A binder for this site on the QueD-like queosine biosynthesis protein has to cover nonpolar side chains while accommodating the hydroxyl and carboxylate groups among them. The site spans a helix and the neighboring strand and loops, and the binder is a nanobody. All structures and binding effects here are predictions, as none of these nanobodies has been made or assayed.

Target sequence: MITVTVKHHFSAGHRIPGLPGPGGKCTNLHGHTFGVEWTFRTDSVLVEGIEFAAVKKVLRDWVNTNLDHGYILGVDDTVVISFLEELGSKHYLLSTPPTTEAIASEIATATMVLLPNDDLVSVLVTEGPHNEARWSK

Starting nanobody: QVQLQESGGGLVQPGGSLRLSCAASGSISSYAVLGWYRQPPGKQREWVATILKSGQIYYADSVKGRFAISRDNAKNTVYLQMNDLKPEDTAVYYCNATRVGDDSWGQGTQVTVSS

Predicted complex (target, then binder):
């Protein structure tokens, strides 16, 4: 089995309402540089450079269009959504609170829609230098 | 703060349909977020569907493809068309309207899906 990895990053704000204790800082709107790594399984020893470059472009364009320089929010966070709607500020909504795990899962779901013929194995999302979550098939 | 009143709930057989209405006491056109929530028996309230002032629509996975949210600003009403109803859709349904400084909820309408 051979795997190929695509890497990217983006800057986005988010918050997770109602977290107690040290996680309570995440109830404030705040931002991170998020790292993203997609891992694909392939049957060939090496993917041709053109095909791999096309996969990279699709994934990076999606992140840049939908996530980068915006806010990632849960659909229940209607107060913040209302504020961003009034400003016309870029935002992306999840059906759950936007934890690192939820963001990884959403990127994986979007990737499988964008690249249905590529065998996505995992998506790793890093949140600053110390936090990460991995979605695995 | 707008007052919201849901209607259209009732008892229905599995596979049936209902349309819920949420009538507002004033204009809903200024509300950035309109939505439906439900509270199943003995469970916490859960999100069902959202329609933004921009026109963007979102659904919970459990209802996607079966439910449709819409709004009629001229009638100050939000709708939830519920098709292919299942017993797990049994709940009190609440409508919500949110804008900066204003988060309004209705009193709820009961939907019961039973043989």

Numbering is sequential along each chain. Every residue named from 75 to 95 belongs to the target, and all others to the nanobody. Initially, CDR1 and CDR3 meet the target helix, CDR2 reaches from the helix to Leu93 on the strand, and framework residues Tyr37 and Trp47 contact the loops.

The first variant combines Ser30Asn, Val33Tyr, Arg99His and Val100Glu. Val33 in CDR1 rests against target Thr78, Ile81 and Ser82, and Val100 in CDR3 against Phe83, while Ser30 and Arg99 only graze the helix. The set is predicted to be harmful. No reliable binding pose emerges; crowding at 33 or charge at 100 could be responsible, but neither is isolated.

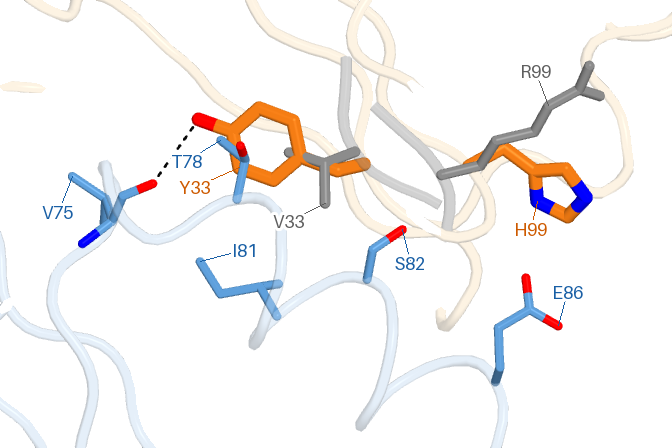
Val33Tyr and Arg99His near target Val75, Thr78, Ile81, Ser82 and Glu86, with old side chains gray, new ones orange and target residues blue. The close-ups each come from a single predicted structure, whose polar contacts are dashed; a bond that most other predictions lack is treated as absent in the text.

Tyr58Ile replaces a CDR2 ring that lies against target Leu93. This variant is predicted to bind better and becomes the best design so far. Ile58 touches both Val75 and Leu93, suggesting that a fully nonpolar side chain suits this aliphatic patch.

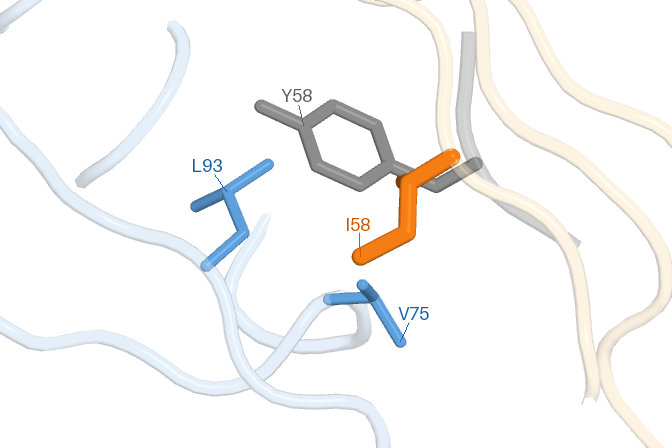
Tyr58Ile beside target Val75 and Leu93.

With Ile58 retained, Val33Ile, Leu52Ile, Arg99Met and Val100Ile enter together. Val33 contacts target Thr78, Ile81 and Ser82, Leu52 in CDR2 meets Ile81 and Glu85, Arg99 brushes Ser82, and Val100 covers Ser82 and Phe83. The combination is predicted to weaken binding and is dropped. Its placement is uncertain, though the enlarged side chains at 33 and 100 may fit the helix poorly.

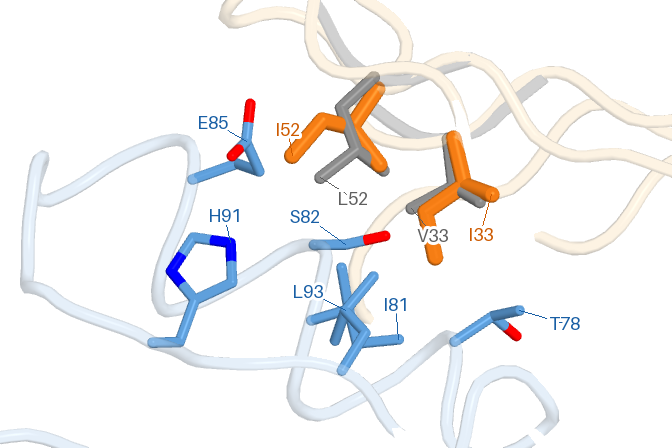
Val33Ile and Leu52Ile, overlaid on the earlier pose, with target Thr78, Ile81, Ser82, Glu85, His91 and Leu93.

Ser54Gly alters a CDR2 residue whose side chain and backbone both hydrogen-bond to target Glu85. It is predicted to be very harmful, leaving no dependable pose. Loss of the hydroxyl may matter in this background, as may the flexibility that glycine adds to a loop.

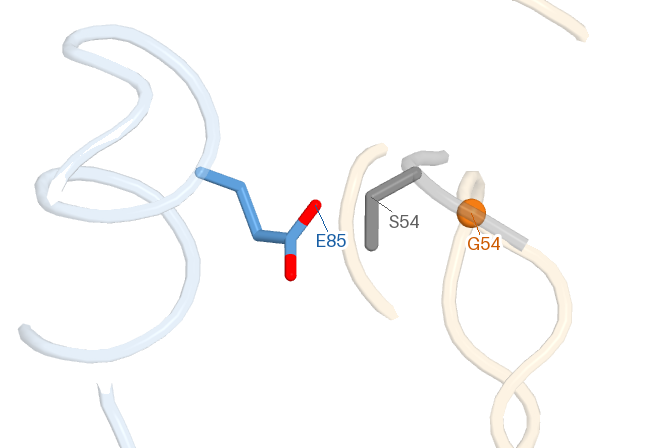
Ser54Gly beside target Glu85.

Ile58Arg puts a long, charged residue where isoleucine contacts target Val75 and Leu93. The substitution is predicted to be harmless but no improvement, so Ile58 stays. Arg58 keeps both contacts and hydrogen-bonds to the Leu93 backbone, while nanobody Gln56 settles against Leu93. The aliphatic stem of arginine probably stands in for isoleucine.

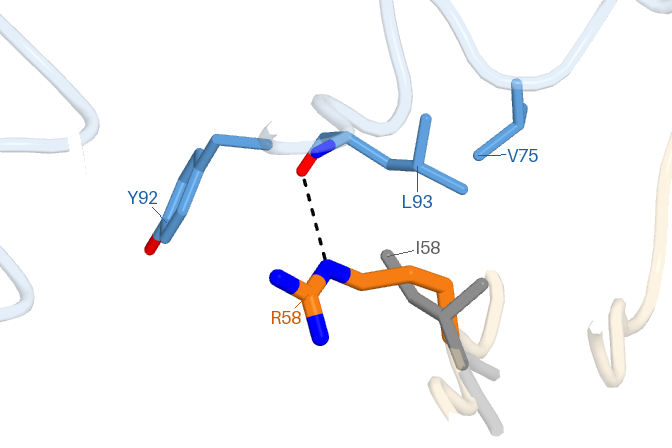
Ile58Arg with target Val75, Tyr92 and Leu93.

Ile58His exchanges the same isoleucine, on target Val75 and Leu93, for a residue with an imidazole ring. The variant is predicted to bind worse and cannot be placed with confidence. Histidine may be too polar here, lacking the long stem that lets arginine hold its polar end away from the patch.

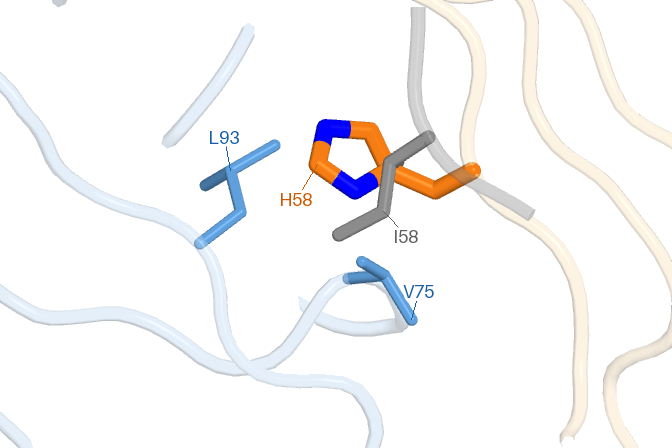
Ile58His beside target Val75 and Leu93.

The next variant carries Lys53Phe, Ser54Thr, Thr98Ile and Arg99His. Ser54 hydrogen-bonds to target Glu85, and Thr98 in CDR3 sits against Thr78 with its backbone bonded to Ser82; Lys53 and Arg99 skim Glu85 and Ser82, respectively. Together the substitutions are predicted to weaken binding greatly. Without a trustworthy pose the cause is unresolved, although lost polarity at 98 is a candidate.

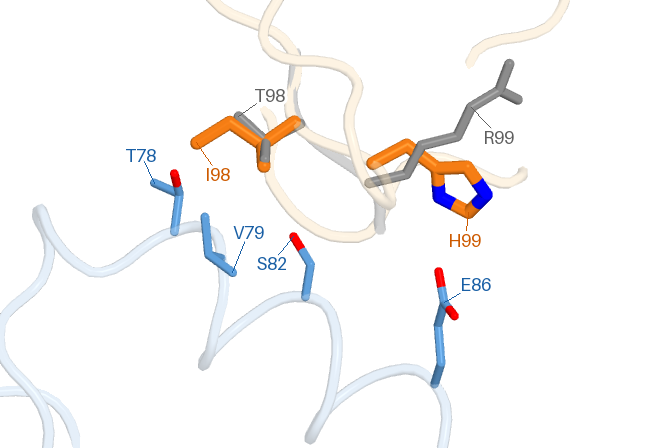
Thr98Ile and Arg99His, overlaid on the earlier pose, with target Thr78, Val79, Ser82 and Glu86.

Ala32Tyr, Gln56Arg, Ile58Phe and Thr98His span all three CDRs. Ala32 touches target Ser82 and Glu85, Gln56 lies at the edge of His91 and Leu93, Ile58 covers Val75 and Leu93, and Thr98 meets Thr78 and Ser82. This variant is predicted to bind far worse and is set aside. It yields no reliable contacts from which to assign blame.

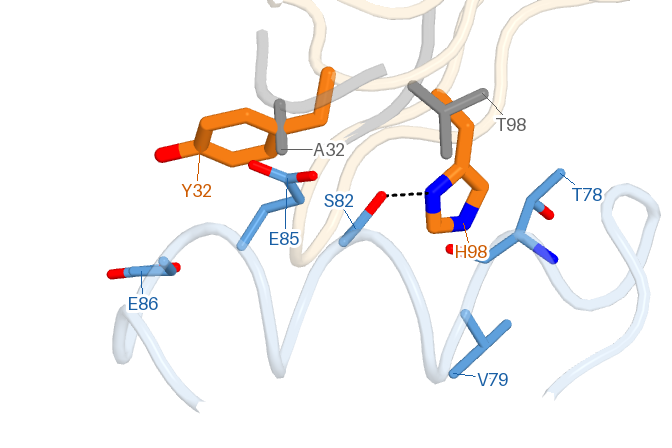
Thr98His and Ala32Tyr with target Thr78, Val79, Ser82, Glu85 and Glu86.

Another variant joins Ala32Tyr and Gln56Arg to Leu52Ile and Thr98Asn. Ala32, Gln56 and Thr98 start with the contacts just described, and Leu52 leans on target Ile81 and Glu85. The set is predicted to be helpful, and all four substitutions pass into the best design so far. Tyr32 extends to Glu86, Ile52 trades Ile81 for Leu93, and Arg56 only skims the strand. The Asn98 side chain hydrogen-bonds to Thr78 and Ser82, while Ser54 loses its backbone bond to Glu85. An amide plausibly suits these helix hydroxyls, but no single substitution can be credited.

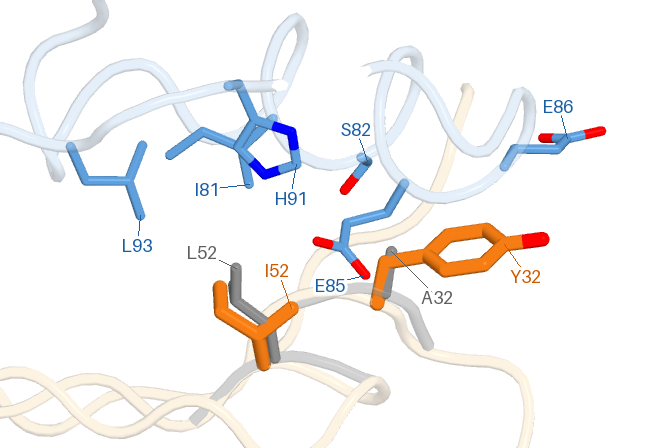
Leu52Ile and Ala32Tyr with target Ile81, Ser82, Glu85, Glu86, His91 and Leu93.

On this background come Ile52Met, Ile58Val, Asn98Arg and Asp103Leu. Ile52 contacts target Glu85 and Leu93, Ile58 contacts Val75, Asn98 bonds to Thr78 and Ser82, and Asp103 in CDR3 grazes Thr78. The combination is predicted to be harmful. Met52 preserves its partners, but Val58 scarcely reaches the patch and Leu103 makes no lasting contact. Arg98 keeps Thr78 and adds Val79, yet both it and Val100 let go of Ser82. Reduced contact with Ser82 and Val75 may explain the decline.

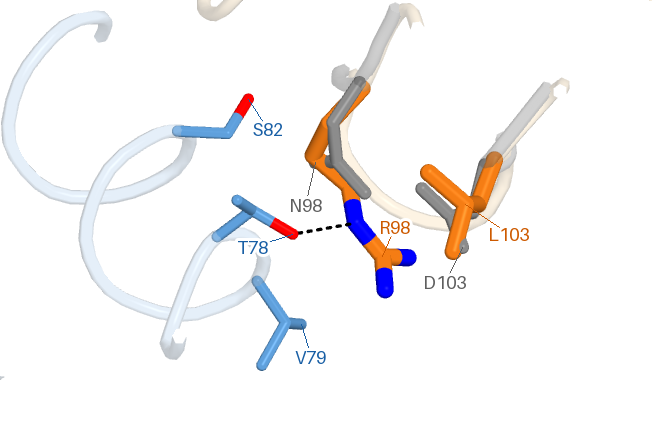
Asn98Arg and Asp103Leu with target Thr78, Val79 and Ser82.

Asn98Val alone replaces the amide that bonds to target Thr78 and Ser82. It is predicted to weaken binding sharply, and no convincing pose remains. A valine side chain cannot form hydrogen bonds, which supports the inference that this position needs a compact polar group.

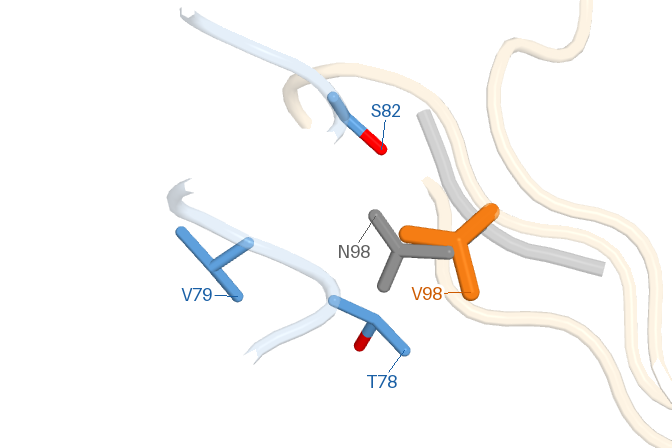
Asn98Val with target Thr78, Val79 and Ser82.

Val100Ala shortens a side chain now resting on target Ser82, Phe83 and Glu86. The variant is predicted to bind much worse. Its geometry is uncertain, but a methyl group is probably too small to cover this stretch of helix.

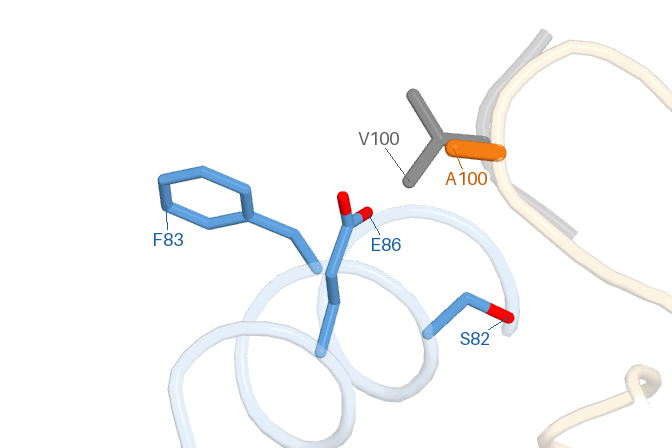
Val100Ala with target Ser82, Phe83 and Glu86.

Ser54Asp introduces a carboxylate where serine now makes only glancing contact with target Glu85. The substitution is predicted to strengthen binding and is carried forward. Asp54 lies close to Glu85, where like charges should repel, so the contacts do not explain the gain.

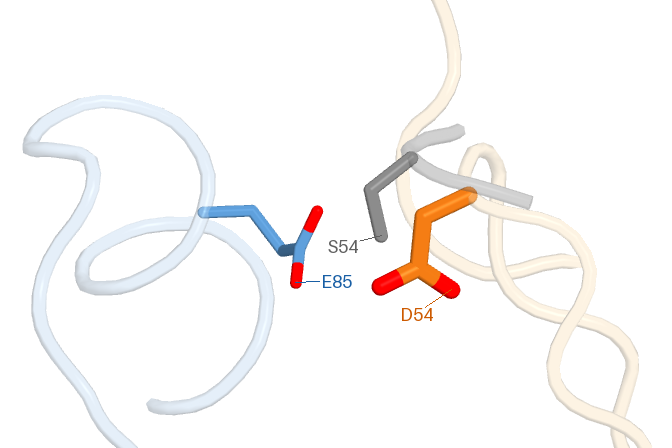
Ser54Asp beside target Glu85.

Ile58Phe, this time alone, replaces an isoleucine that now sits against target Val75. It is predicted to be helpful and joins the best design so far. Phe58 spans Val75 and Leu93, although Ile52 loses contact with Glu85. The nonpolar ring probably covers the patch more fully, a benefit not apparent when it came with three other substitutions.

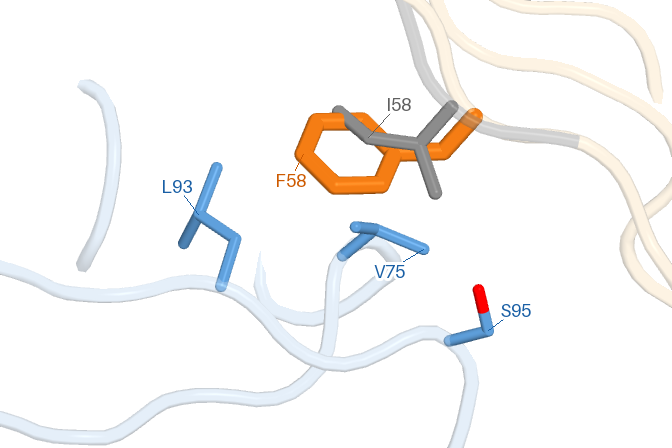
Ile58Phe with target Val75, Leu93 and Ser95.

Arg56Met changes a CDR2 residue that by now forms a salt bridge with target Glu85 and a hydrogen bond to His91. The variant is predicted to bind worse, so Arg56 remains. Met56 finds no steady partner, presumably because it offers neither a positive charge nor a side-chain hydrogen-bond donor.

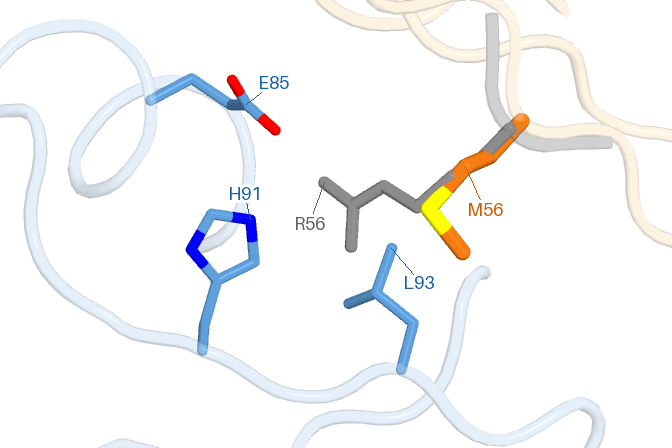
Arg56Met with target Glu85, His91 and Leu93.

The best design overall carries Ala32Tyr, Leu52Ile, Ser54Asp, Gln56Arg, Tyr58Phe and Thr98Asn. It is predicted to bind far better than the starting nanobody, with moderate confidence in the modelled interface.

Final nanobody: QVQLQESGGGLVQPGGSLRLSCAASGSISSYYVLGWYRQPPGKQREWVATIIKDGRIFYADSVKGRFAISRDNAKNTVYLQMNDLKPEDTAVYYCNANRVGDDSWGQGTQVTVSS

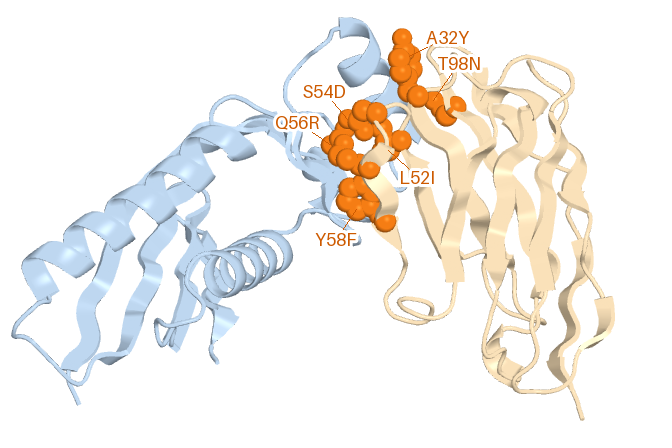
The final complex, with the target pale blue, the nanobody pale orange and side chains that differ from the start as orange spheres.

Along the target helix, the predictions favor a compact polar residue at nanobody position 98, where asparagine bonds to Ser82, and valine-sized bulk at 100. Tyr32 reaches Glu86 and Val33 covers Thr78 and Ile81, though neither position is varied alone. Toward the strand, they favor phenylalanine at 58 over Val75 and Leu93, and arginine at 56 to pair with Glu85 and His91. Ile52 adds contact with Leu93, and the unchanged Tyr37 and Trp47 cover the loops. Aspartate is favored at 54 for reasons that remain unclear. The choices to avoid, on the evidence of single substitutions, are glycine at 54, methionine at 56, histidine at 58, valine at 98 and alanine at 100.